The target is a DNA-binding helix-turn-helix protein. Its site combines helical surface with neighbouring loops, including the stretch near the N-terminus.

Target sequence: MDNVKFSLAAARVNAGYTQAEVAKMLHKTPQTIVNWENGRSPIDTANFVFLCELYKVPQSFIFVPSKST

The binder is an antibody Fv with a heavy chain (HC) and a light chain (LC), each numbered sequentially.

Starting design: VH: QVQLVQSGAEVKKPGSSVKVSCKASGYTFTDMRINWVRQAPGQGLEWIGQIRVSDDSTNYNAKFQGRVTITVDKSTTTAYMELSSLRSEDTAVYFCAGLLFGEYGTLEEYWGQGTTVTVSS VL: DIQMTQSPSSLSASVGDRVTITCKASQDIIILLAWYQQKPGKAPKFLIYYAYRLSWGVPDRFSGSGSGTDFTLTISSLQPEDFATYFCQQSSNFPRTFGQGTKLEIK

A model of the two together, with the target as the first chain:
Amino acid sequence: MDNVKFSLAAARVNAGYTQAEVAKMLHKTPQTIVNWENGRSPIDTANFVFLCELYKVPQSFIFVPSKST
Amino acid sequence: QVQLVQSGAEVKKPGSSVKVSCKASGYTFTDMRINWVRQAPGQGLEWIGQIRVSDDSTNYNAKFQGRVTITVDKSTTTAYMELSSLRSEDTAVYFCAGLLFGEYGTLEEYWGQGTTVTVSS
Amino acid sequence: DIQMTQSPSSLSASVGDRVTITCKASQDIIILLAWYQQKPGKAPKFLIYYAYRLSWGVPDRFSGSGSGTDFTLTISSLQPEDFATYFCQQSSNFPRTFGQGTKLEIK
């Protein structure tokens, strides 16, 4: 079985977006997008669903950093 | 089905500009990313840049920054690539390629037939 | 820029052969790797995306594999129409970059 997982950053770049563009669409700062992508902040379900729709990938394609330590 | 039809071959002198058109047919032009790629004679493929049709956002290969402008006209479903300050090494076939994101993570990509640009003195 | 290096630069094979072409990225691109087929005088044809997914209409004798930096295109039983040049391309980072190509010739 093929385990296809993108990072959030890879999904964004593949879809052709900059972090600043995504931040603007979500009414967040670019640093918020950076923190989600590097796992420094957990992304909530609502924003994750929105990003998957924006990037046009199923949620199952993305590895979500669900735990920070 | 999407088709991309490009403008005809061009012969240009060094220092001039060329503007290549890429007309899309079918549905979903506003959902496309249009990439421009060139291929010099006997060489590989080189990415020039991309435009996201929905909001006109562009991203250019730094090699061409300052010499290339990619635009779209949504009313005619046509993308354009203009390259200025032409040199002999710009002689190549120029392709447009339309990328569409489909359902369930599928991708579709359609290529124009290519436009030969010859730069000679 | 991410450099994409293909191996071999060319190869000769016979109809019915199993052919393997490799592509190496200079940094981790996860699975954001596409394969293209190009015949002389024609535009590239989109074969495989996300390292392993076949584009619409591509025969299942074509397959892709790999992740990270090392990727492989395999043709399980070569057909006469498969003689072409093959390119890999990454979409993980801007600028998008292509491998230098692998020319597959009839033996």

Residues labelled HC or LC belong to the binder, and all others to the target. Every structure here, and every gain, loss or tie, is a computed estimate rather than a measurement.

## Mutant 1: HC 101

Problem: The starting design is the current lead, and it has no reliable pose on the target. What does HC phenylalanine 101 to methionine, in CDR-H3, do?

Solution: The mutant ranks worse. Its placement is also uncertain, so contacts cannot explain the result.

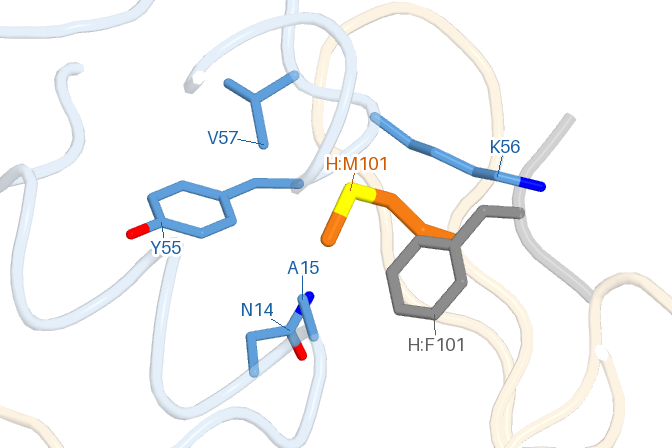
HC phenylalanine 101 to methionine near target Asn14, Ala15 and Lys56, with the old side chain gray, the new one orange and the target blue. Throughout, dashed lines are the polar contacts of just the one model drawn; the text follows the consensus of the predictions, so the two can differ.

## Mutant 2: CDR-H3 and CDR-L2

Problem: HC tyrosine 104 to arginine and glycine 105 to aspartate join LC tyrosine 50 to phenylalanine and arginine 53 to aspartate. None of the old residues has dependable contacts. How does the set fare?

Solution: It comes out behind in the prediction. There is still no trustworthy pose, and no single mutation can be blamed.

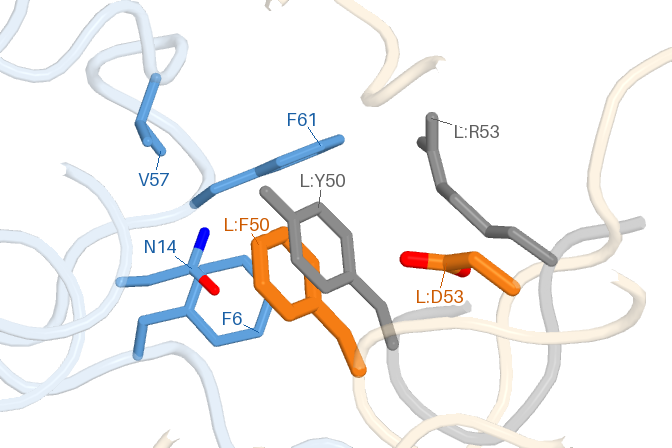
LC tyrosine 50 to phenylalanine and arginine 53 to aspartate, with target Phe6, Asn14, Val57 and Phe61.

## Mutant 3: HC 57

Problem: HC Ser57, in CDR-H2, likewise has no established partner. What follows from HC serine 57 to glycine?

Solution: The mutant ranks far better and becomes the current lead, now with a confident pose. HC Gly57 only grazes Glu21. Glycine may give the loop room or flexibility, letting nearby HC Arg52 form its salt bridge with Glu21.

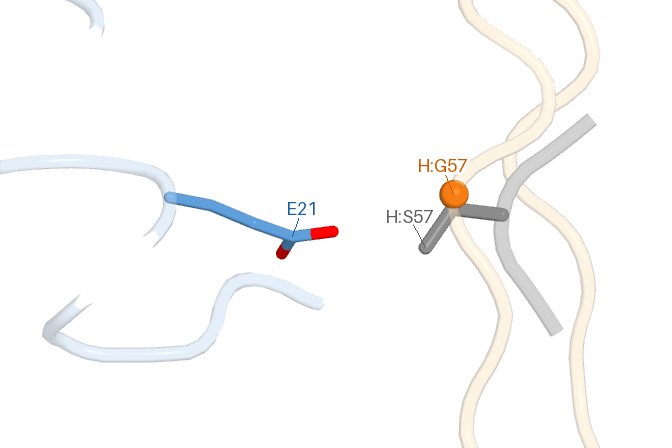
HC serine 57 to glycine beside target Glu21.

## Mutant 4: HC 101 and the light chain

Problem: HC phenylalanine 101 to tyrosine comes with LC tyrosine 52 to leucine, serine 91 to leucine and phenylalanine 94 to histidine. HC Phe101 rests on Ala15 and Lys56, LC Tyr52 and LC Ser91 hydrogen-bond to Asp2 and Asn14 respectively, and LC Phe94 covers Val13 and Gly16. What is the net effect?

Solution: The set falls far behind in the prediction. HC Tyr101 bonds to the Asn14 backbone, but both LC hydrogen bonds vanish and LC His94 keeps only Val13. Together these losses probably outweigh the gain.

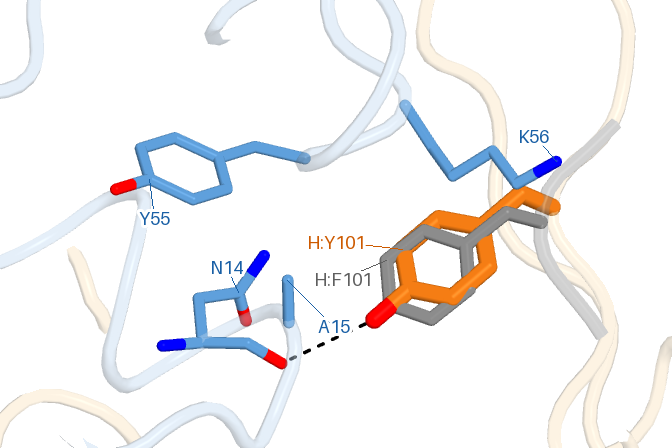
HC phenylalanine 101 to tyrosine with target Asn14, Ala15, Tyr55 and Lys56.

## Mutant 5: HC 55

Problem: HC Asp55, in CDR-H2, brushes Tyr17 and Met25. How does HC aspartate 55 to leucine compare?

Solution: It is expected to hurt greatly. Leucine does pack on both residues, but LC Tyr52 loses its hold on Asp2. The new packing may shift the whole binder at a cost elsewhere.

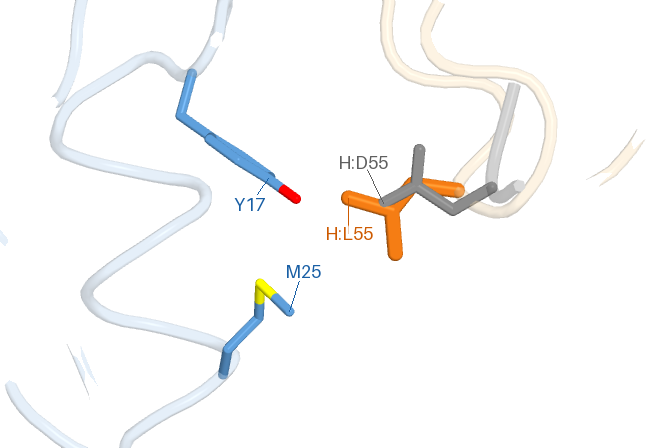
HC aspartate 55 to leucine with target Tyr17 and Met25.

## Mutant 6: LC 96

Problem: LC Arg96, in CDR-L3, hydrogen-bonds to the Val13 backbone. What comes of LC arginine 96 to glycine?

Solution: This mutant ranks worse. Glycine makes no lasting contact, and LC Tyr52 again lets go of Asp2. Removing the side chain probably leaves a gap beside Val13.

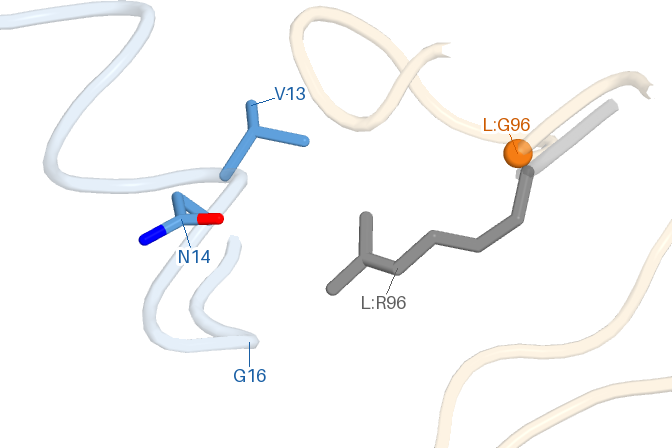
LC arginine 96 to glycine with target Val13, Asn14 and Gly16.

## Mutant 7: HC 105

Problem: HC Gly105, in CDR-H3, lightly touches Pro58 and Phe61. Does HC glycine 105 to tyrosine help or hurt?

Solution: It is expected to hurt. The ring lies against Lys56, Val57 and Pro58, but LC Tyr52 loses Asp2 and LC Arg53 loses Phe61. Added bulk seems to displace CDR-L2.

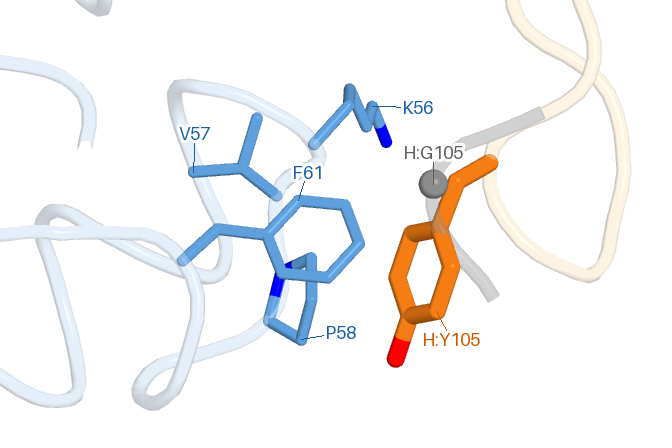
HC glycine 105 to tyrosine with target Lys56, Val57, Pro58 and Phe61.

## Mutant 8: both chains

Problem: HC arginine 52 to leucine and glycine 105 to valine accompany LC leucine 32 to tryptophan and serine 92 to threonine. HC Arg52 engages Gly16, Tyr17 and Glu21, while LC Leu32 packs on Phe6, Ala10 and Asn14. HC Gly105 skims Pro58 and Phe61, and LC Ser92 skims Ala10 and Val13. Where does this mutant rank?

Solution: It ranks far worse and has no reliable pose. Loss of the salt bridge and crowding by tryptophan are plausible causes, though neither is tested alone.

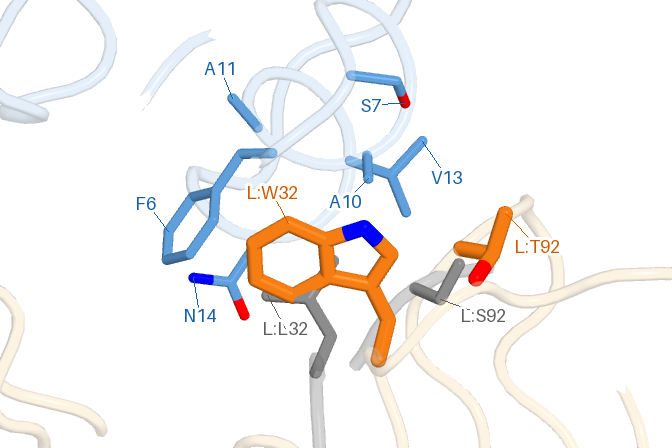
LC leucine 32 to tryptophan and serine 92 to threonine, with target Phe6, Ala10, Val13 and Asn14.

## Mutant 9: CDR-H2, CDR-H3 and CDR-L2

Problem: The mutations are HC aspartate 55 to lysine, glycine 57 to lysine and phenylalanine 101 to leucine, plus LC tyrosine 50 to threonine. HC Asp55 and HC Gly57 make only glancing contacts, HC Phe101 meets Ala15 and Lys56, and LC Tyr50 packs on Phe6 and bonds to Asn14. What happens?

Solution: The mutant comes out far behind in the prediction, with its placement uncertain. Losing the HC 57 glycine or the LC 50 ring could each contribute.

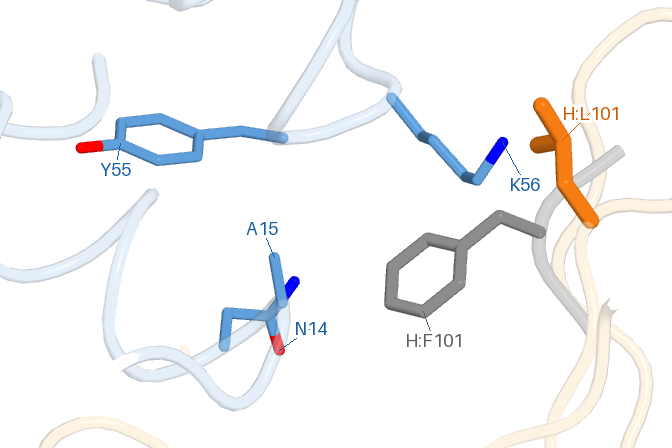
HC phenylalanine 101 to leucine, laid onto the earlier design's pose, with target Asn14, Ala15, Tyr55 and Lys56.

## Mutant 10: LC 94

Problem: LC Phe94, in CDR-L3, lies over Val13 and Gly16. How does LC phenylalanine 94 to isoleucine fare?

Solution: It ranks worse. Isoleucine reaches only Val13, as histidine did, while LC Arg96 loses its backbone bond and LC Ile30 leaves Ser7. The broad phenyl ring likely covers this patch better.

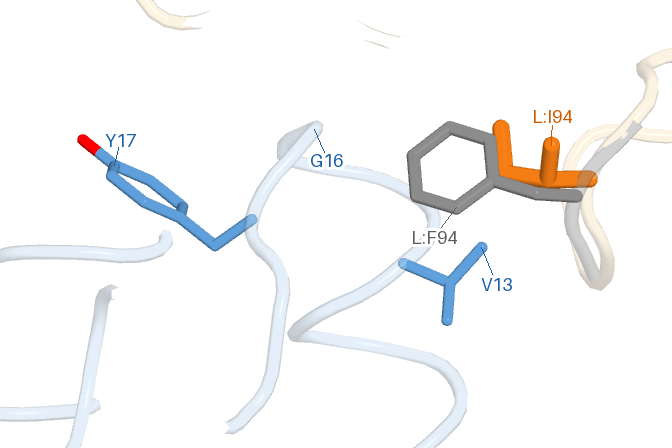
LC phenylalanine 94 to isoleucine with target Val13, Gly16 and Tyr17.

## Mutant 11: HC 55, 57 and 105

Problem: HC aspartate 55 to glycine, glycine 57 to arginine and glycine 105 to asparagine replace residues that graze Tyr17 and Met25, Glu21, and Pro58 and Phe61, respectively. What is the result?

Solution: The combination is expected to hurt greatly, and no dependable pose remains. Even with Glu21 close by, an arginine at HC 57 does not rescue it. The glycines may matter for loop shape, but their effects cannot be separated.

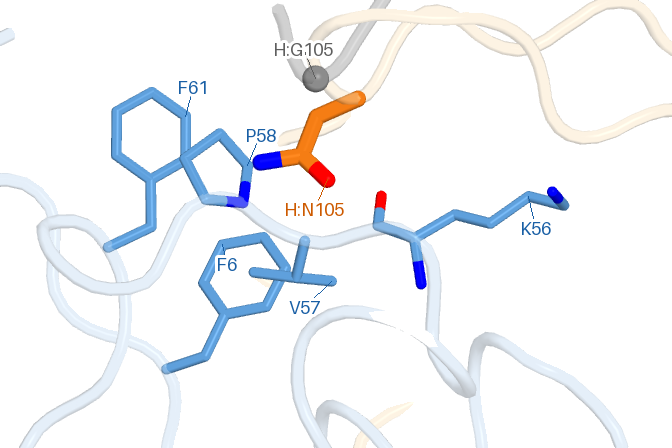
HC glycine 105 to asparagine with target Phe6, Lys56, Pro58 and Phe61.

## Mutant 12: HC 101, LC 30 and LC 93

Problem: HC phenylalanine 101 to methionine returns, alongside LC isoleucine 30 to glutamate and asparagine 93 to serine. HC Phe101 contacts Ala15 and Lys56, LC Ile30 in CDR-L1 packs on Phe6 and Ser7, and LC Asn93 brushes Val13. How do they do together?

Solution: They come out ahead in the prediction, and all pass into the current lead. LC Glu30 keeps the packing and adds hydrogen bonds to the backbone and side chain of Ser7, while the other new residues keep the old contacts. LC Arg53 gains Val4, and LC Tyr52 loses its bond to Asp2. Glutamate is a plausible source of the gain, but is not tested alone.

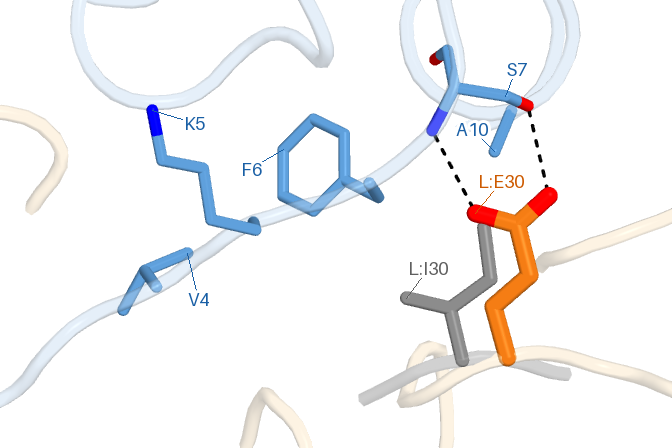
LC isoleucine 30 to glutamate with target Val4, Phe6, Ser7 and Ala10.

## Mutant 13: HC 105

Problem: HC Gly105 still just reaches Pro58 and Phe61. What about HC glycine 105 to glutamine?

Solution: The mutant ranks worse. Glutamine packs on Pro58, but HC Met101 loses Ala15, LC Tyr50 loses its bond to Asn14, and LC Tyr52 leaves Asp2. As with tyrosine, a side chain here appears to disturb other contacts.

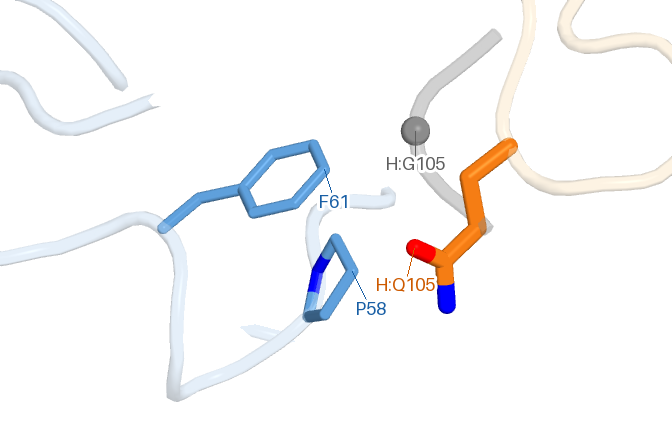
HC glycine 105 to glutamine with target Pro58 and Phe61.

## Mutant 14: charged residues

Problem: HC arginine 33 to leucine, glutamate 103 to threonine and glutamate 108 to serine join LC arginine 96 to phenylalanine. HC Arg33, in CDR-H1, bonds to the Ala15 backbone and LC Arg96 to that of Val13, while neither glutamate has a steady partner. What is the outcome?

Solution: The mutant ranks better and takes over as the current lead. HC Leu33 packs on Gly16 and LC Phe96 on Val13, while HC Thr103 and HC Ser108 make no lasting contact. LC Tyr50 trades its Asn14 bond for packing on Phe61, and the LC Ser91 backbone gains a bond to Asn14. Nonpolar cover may suit this patch better than buried charge, though the credit belongs to the set.

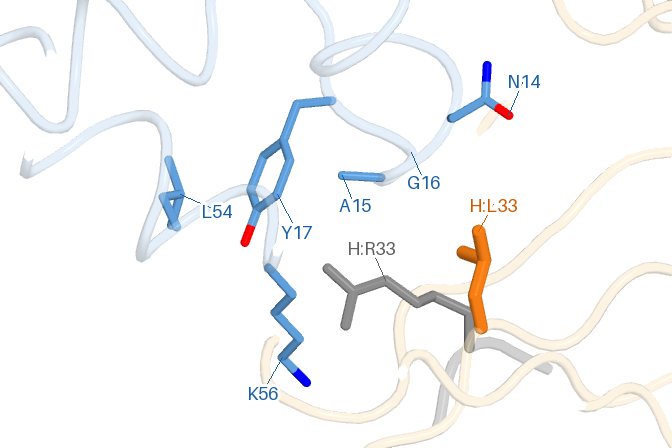
HC arginine 33 to leucine with target Asn14, Ala15, Gly16 and Tyr17.

## Mutant 15: LC 93

Problem: LC Ser93, in CDR-L3, grazes Val13. What does LC serine 93 to valine change?

Solution: It comes out about level in the prediction, so serine stays. Valine also only skims Val13, suggesting that this position contributes little.

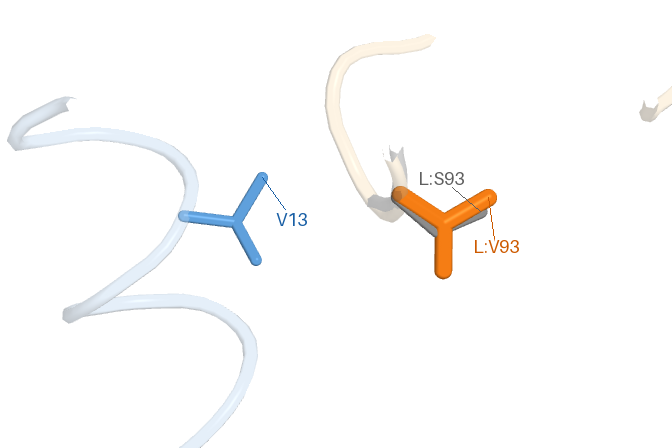
LC serine 93 to valine beside target Val13.

## What the target wants

Mutant 14 is the best design overall. It carries the mutations of mutants 3, 12 and 14, has a confident modelled interface, and ranks far better than the start.

Final design: VH: QVQLVQSGAEVKKPGSSVKVSCKASGYTFTDMLINWVRQAPGQGLEWIGQIRVSDDGTNYNAKFQGRVTITVDKSTTTAYMELSSLRSEDTAVYFCAGLLMGTYGTLSEYWGQGTTVTVSS VL: DIQMTQSPSSLSASVGDRVTITCKASQDIEILLAWYQQKPGKAPKFLIYYAYRLSWGVPDRFSGSGSGTDFTLTISSLQPEDFATYFCQQSSSFPFTFGQGTKLEIK

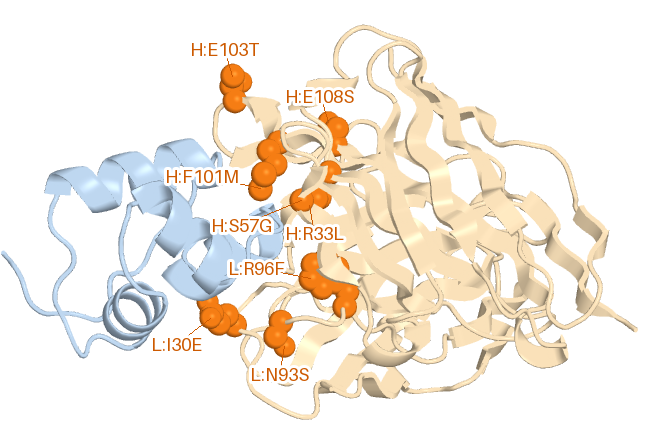
The final complex, with the target pale blue, the binder pale orange and side chains that differ from the start as orange spheres.

The predictions favor nonpolar cover over Val13 and Gly16, supplied by LC Phe94, LC Phe96 and HC Leu33. Val4, Phe6, Ala10 and Phe61 take aliphatic and aromatic packing from LC Ile31, Leu32, Tyr50 and Tyr52, while HC Met101 rests on Lys56.

Matched polar partners complete the modelled interface. HC Arg52 pairs with Glu21 and, like HC Asn59, bonds to the Gly16 backbone. LC Arg53 pairs with Asp2, LC Glu30 bonds to Ser7, and LC Ser91 bonds to Asn14.

The predictions also favor glycine at HC 57 and HC 105. They argue against leucine in place of HC Asp55, isoleucine in place of LC Phe94, and stripping the side chain from LC 96. Extra local packing is not expected to help when it costs contacts elsewhere.